# Swapping side chains on a minibinder for ribonuclease P protein

The target is the protein component of ribonuclease P from Pseudomonadota, or possibly one domain of it.

Target sequence: MPSAFPPAARLHRPSEYVSALKGRRVTRGAMFVVTQPREAPSGPARLGLVVPKRQAPLAVTRNAIKRVVREAFRLRRAELPPGDLVFRLVARPEPSSLTALKRRARAEADALLRRIAP

Starting minibinder: MSLKENIVKQLYENKDILYENFGFDVNDEKDFKILMELISEIKENGDISEENKAYIKKMKDMDEEVYKIFKALLESILKEAEKEYKEQQ

Every structure and binding effect described here is a computed prediction, and nothing has been measured.

1. What does E80→D, in the binder's helix 4, do? It is superior to the starting design by the score. The glutamate has no steady partner, while the shorter aspartate forms a salt bridge with target K22, probably because its charge is better placed. Binder E20 also gains a backbone hydrogen bond to target R54, though binder E65 loses its salt bridge to target K66. This design becomes the baseline, the best so far, on which new swaps are made.

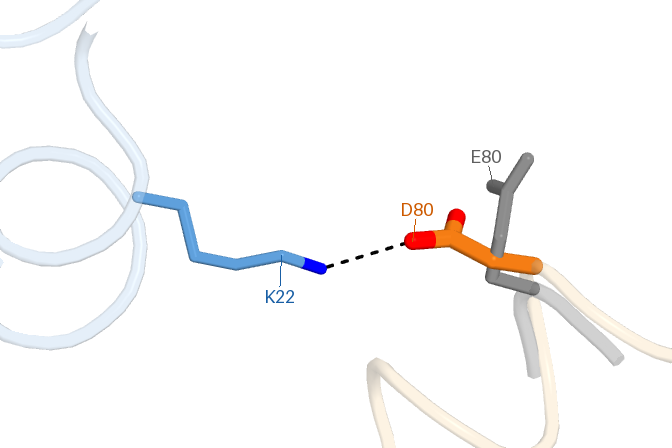
E80→D beside target K22, with the old side chain gray, the new one orange and the target's residue blue. Each close-up shows one of several predicted models, with close polar atoms joined by dashes; the text counts only contacts that most of the models share.

2. How does D80→W fare at the same spot? It is inferior by the score, so D80 stays. Tryptophan lies against target V18 and K22 but gives up the salt bridge. Binder S76 loses its hydrogen bond to that lysine, and binder Y19 and E20 lose backbone bonds to target R54. A new hydrogen bond from binder N14 to the lysine and a restored E65 bridge apparently cannot compensate.

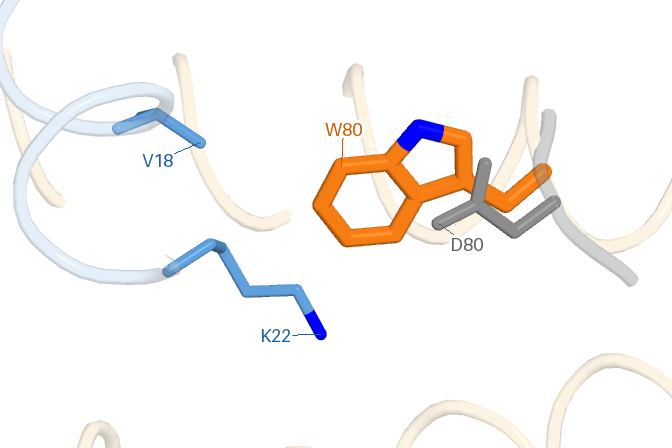
D80→W with target V18 and K22.

3. Does N6→L in helix 1 make a difference? The score is about level, and the baseline keeps N6. Neither side chain makes lasting contact with the target. The backbone bonds from binder Y19 and E20 to target R54 vanish here too, suggesting that they count for little.

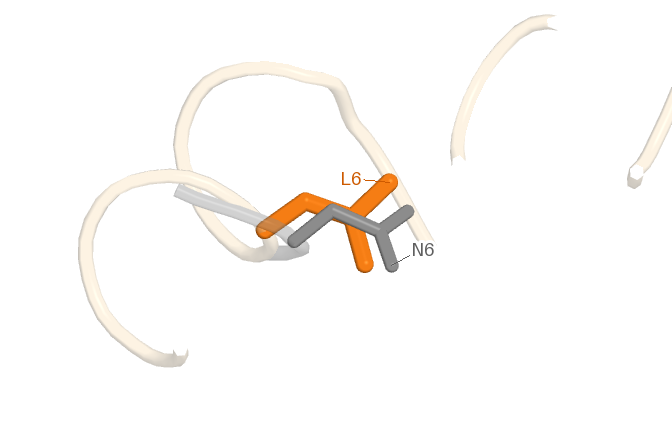
N6→L, with no target residue near enough to draw.

4. What about N21→T, also in helix 1? By the score it is far superior, and T21 joins the baseline. Threonine keeps asparagine's hydrogen bond to target R88 without pressing against that arginine. Binder D61 now meets target R54, binder L73 meets target K22, and binder E65 regains its bridge, while binder I69 leaves target P14. The compact polar side chain may let the wider interface settle more comfortably.

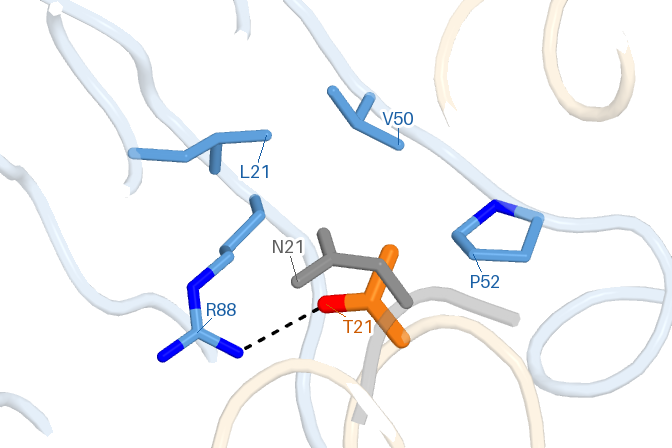
N21→T among target L21, V50, P52 and R88.

5. What happens with D61→Q, in a binder loop? It scores about the same, and the baseline stands. Glutamine still rests against target K53 and R54 but, being neutral, loses the salt bridge to the lysine. That charge pair seems dispensable.

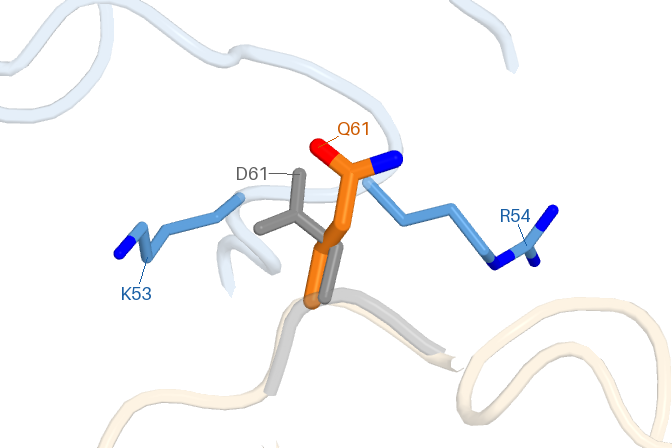
D61→Q beside target K53 and R54.

6. How does I69→L in helix 4 compare? The swap is inferior by the score and is dropped. Isoleucine contacts target Y17, and leucine reaches target P14 and V50 as well. However, binder D61 parts from target R54, and binder E65 loses its bridge to target K66. Moving the side chain's branch may buy local contact at the expense of the overall fit.

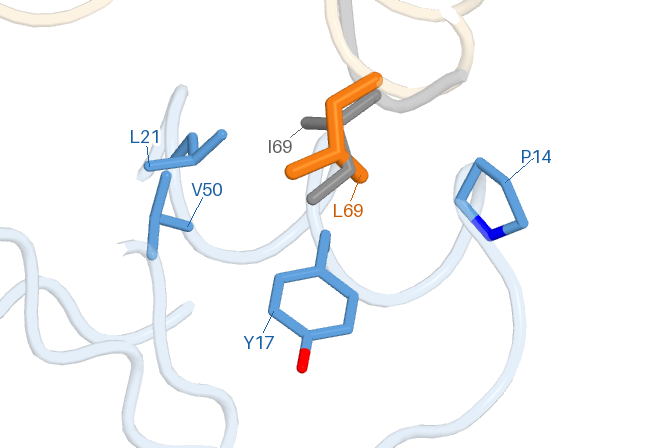
I69→L among target P14, Y17, L21 and V50.

7. Back in the loop, what does D61→Y do? The score hardly moves, so D61 remains. Tyrosine keeps contact with target R54 but loses both the packing and the salt bridge with target K53, another sign that the design depends little on that lysine.

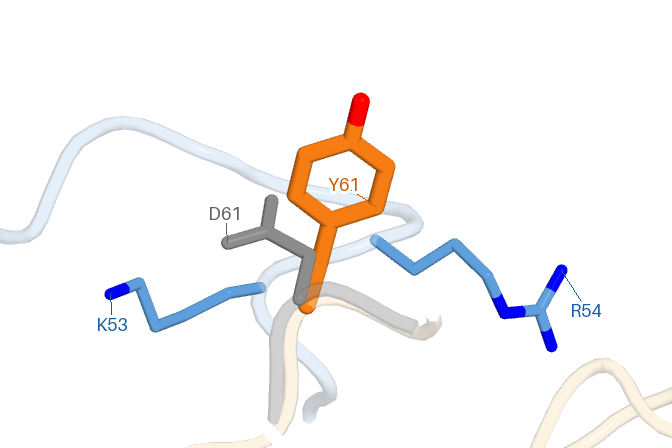
D61→Y beside target K53 and R54.

8. What comes of I17→E in helix 1? It is far inferior by the score, and I17 stays. Glutamate touches target L21 as isoleucine does, and even adds a salt bridge to target R88, against which binder T21 now leans. A likely explanation is that stripping water from a charge beside a leucine costs more than the bridge repays.

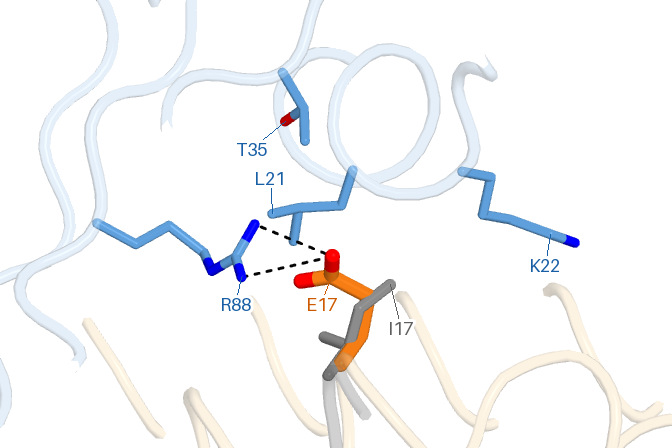
I17→E among target L21, K22, T35 and R88.

9. One helical turn along, how does E20→Y do? It roughly ties with the baseline and is not kept. Glutamate forms salt bridges with target R28 and R88, makes backbone hydrogen bonds to target R54 and Q55, and sits against target V90. Tyrosine retains only the Q55 and V90 contacts, so the others look less important than their chemistry would suggest.

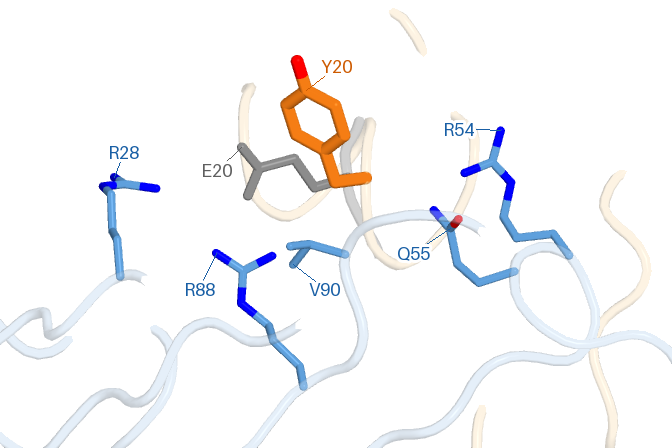
E20→Y with target R28, R54, Q55, R88 and V90.

10. And a small side chain there, E20→S? Again the score is about even, and E20 stays. Serine preserves both backbone bonds but loses the salt bridges and the contact with target V90, while binder D61 slips off target R54. Side-chain size seems to matter little here.

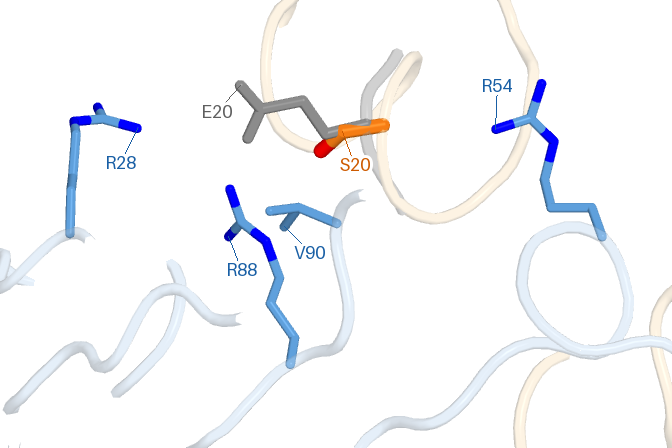
E20→S with target R28, R54, R88 and V90.

11. What is the effect of F22→Y in helix 1? The result is inferior by the score, so the baseline keeps F22. Phenylalanine only grazes target R54, and tyrosine brushes both that residue and target L21. These faint contacts do not explain why the added hydroxyl is unfavorable.

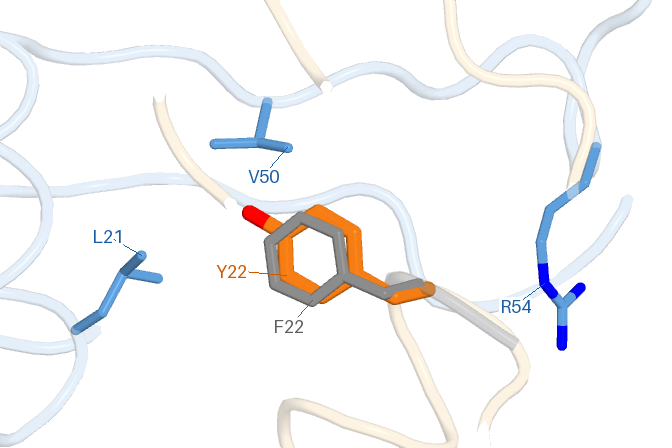
F22→Y near target L21, V50 and R54.

12. How does the design respond to T21→F? It is inferior by the score, and the swap is discarded. The ring spreads over target L21, V26, V33, T35, V86 and R88, and a backbone hydrogen bond to R88 replaces threonine's bond. The binder shifts on the target, making new contacts through its N14, E20 and F22. Meanwhile binder E20 loses its bonds to target R54 and R88, and binder D61 stops packing against target K53. The ring probably needs more room than the original arrangement offers.

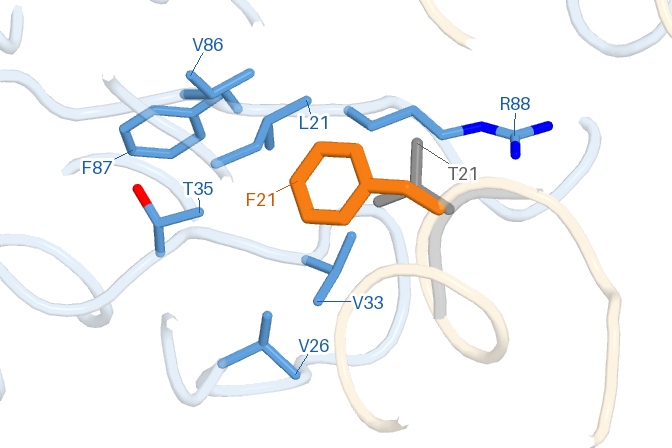
T21→F, with the old binder laid onto the new pose, among target L21, V26, V33, T35, V86, F87 and R88.

13. What about T21→V, which replaces threonine's hydroxyl with a methyl group? By the score, valine is inferior, and T21 stays. It nestles against target V50 and R88, but its side chain cannot hydrogen bond to the arginine. Binder I69 regains target P14, and binder E65 loses its bridge. Since the two side chains are so alike in shape, the hydroxyl is probably what matters.

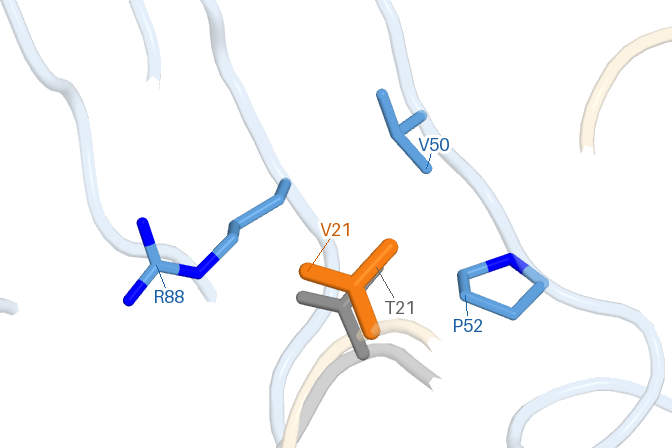
T21→V with target V50, P52 and R88.

14. Does E20→Q change anything? The score is essentially unchanged, and the baseline stands. Glutamine keeps both backbone bonds and hydrogen bonds to target R88, but the salt bridges and the contact with target V90 go. Binder D61 also loses target R54. Once more, the charge at position 20 appears optional.

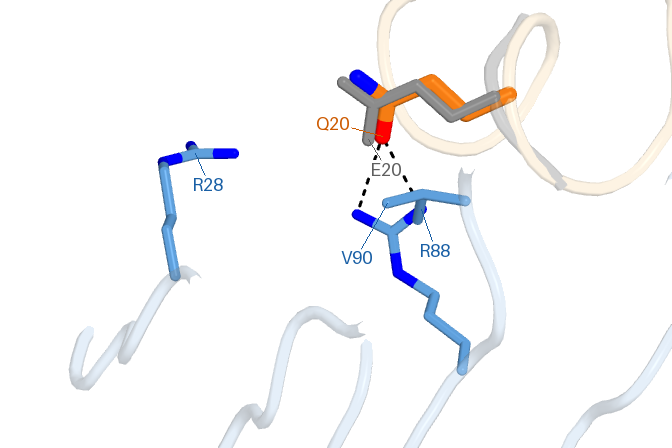
E20→Q with target R28, R88 and V90.

15. What does S76→Y do in helix 4? It proves far inferior by the score and is set aside. Serine's hydrogen bond to target K22 gives way to a ring lying against target V18 and K22. Binder N14 picks up a bond to that lysine, while binder E65 loses its bridge. As at position 80, bulk seems a poor substitute for a short polar partner.

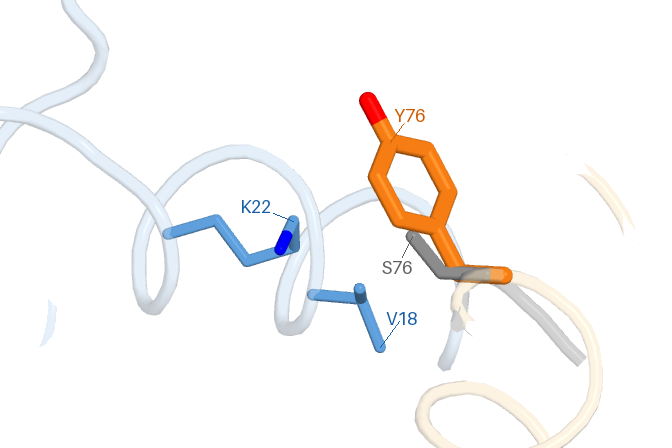
S76→Y beside target V18 and K22.

16. How does K68→R, in the same helix, turn out? It scores on a par with the baseline, which keeps K68. Both side chains are positive and only skim target P14, so the interface sees little change.

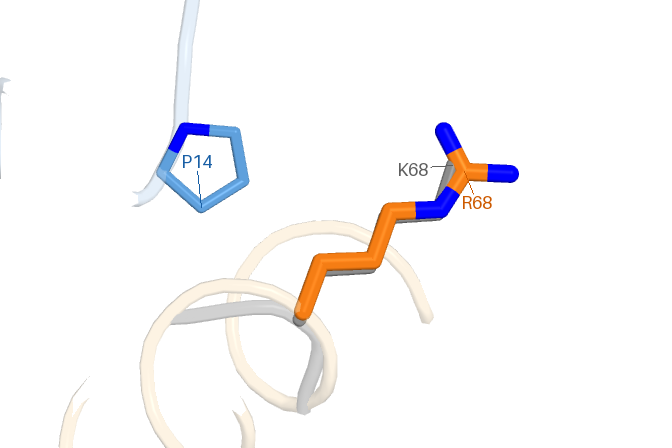
K68→R near target P14.

17. What happens when I17→G removes a side chain from helix 1? The design is far inferior by the score, and I17 is retained. Glycine loses the contact with target L21, although binder T21 now leans on target R88 and binder I69 on target P14. Together with the glutamate result, this suggests a need for a hydrophobic side chain here. Glycine may also loosen the helix.

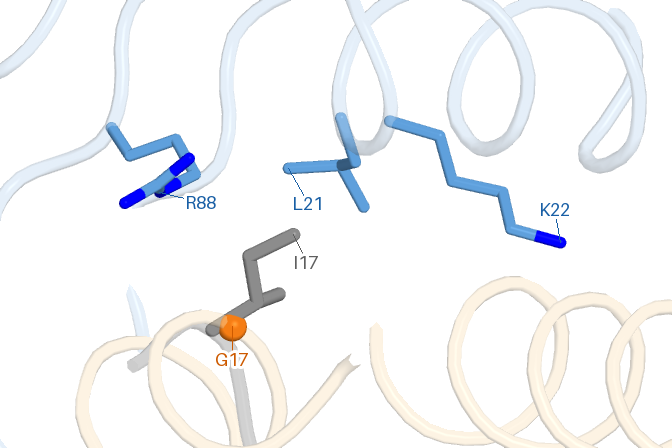
I17→G with target L21, K22 and R88.

The best design overall is the one from trial 4. It carries E80→D and N21→T, is far superior to the start by the score, and has a confidently predicted interface.

Final sequence: MSLKENIVKQLYENKDILYETFGFDVNDEKDFKILMELISEIKENGDISEENKAYIKKMKDMDEEVYKIFKALLESILKDAEKEYKEQQ

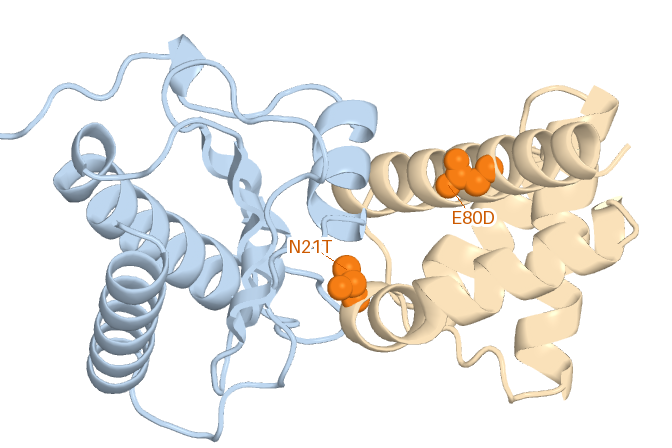
The whole final complex, with the target pale blue, the binder pale orange and the swapped side chains T21 and D80 as orange spheres.

Against this target, the predictions favor hydrophobic contacts flanked by short polar side chains. In the binder's helix 1, that means a hydrophobic I17 against target L21 and a compact T21 hydrogen bonding to target R88. In helix 4, binder I69, A72 and L73 cover target Y17, P14 and V18 respectively, while the small S76 and short, acidic D80 engage target K22. Binder E65 pairs with target K66, though it, A72 and L73 are not tested directly. Binder positions 20 and 61 tolerate varied side chains despite their salt bridges.

The predictions disfavor glutamate or glycine at binder position 17 and aromatic rings at 21, 76 or 80. They also prefer threonine to asparagine or valine at 21, phenylalanine to tyrosine at 22, and isoleucine to leucine at 69. Extra contact alone is a poor guide to predicted binding, since several swaps touch more of the target and still score lower.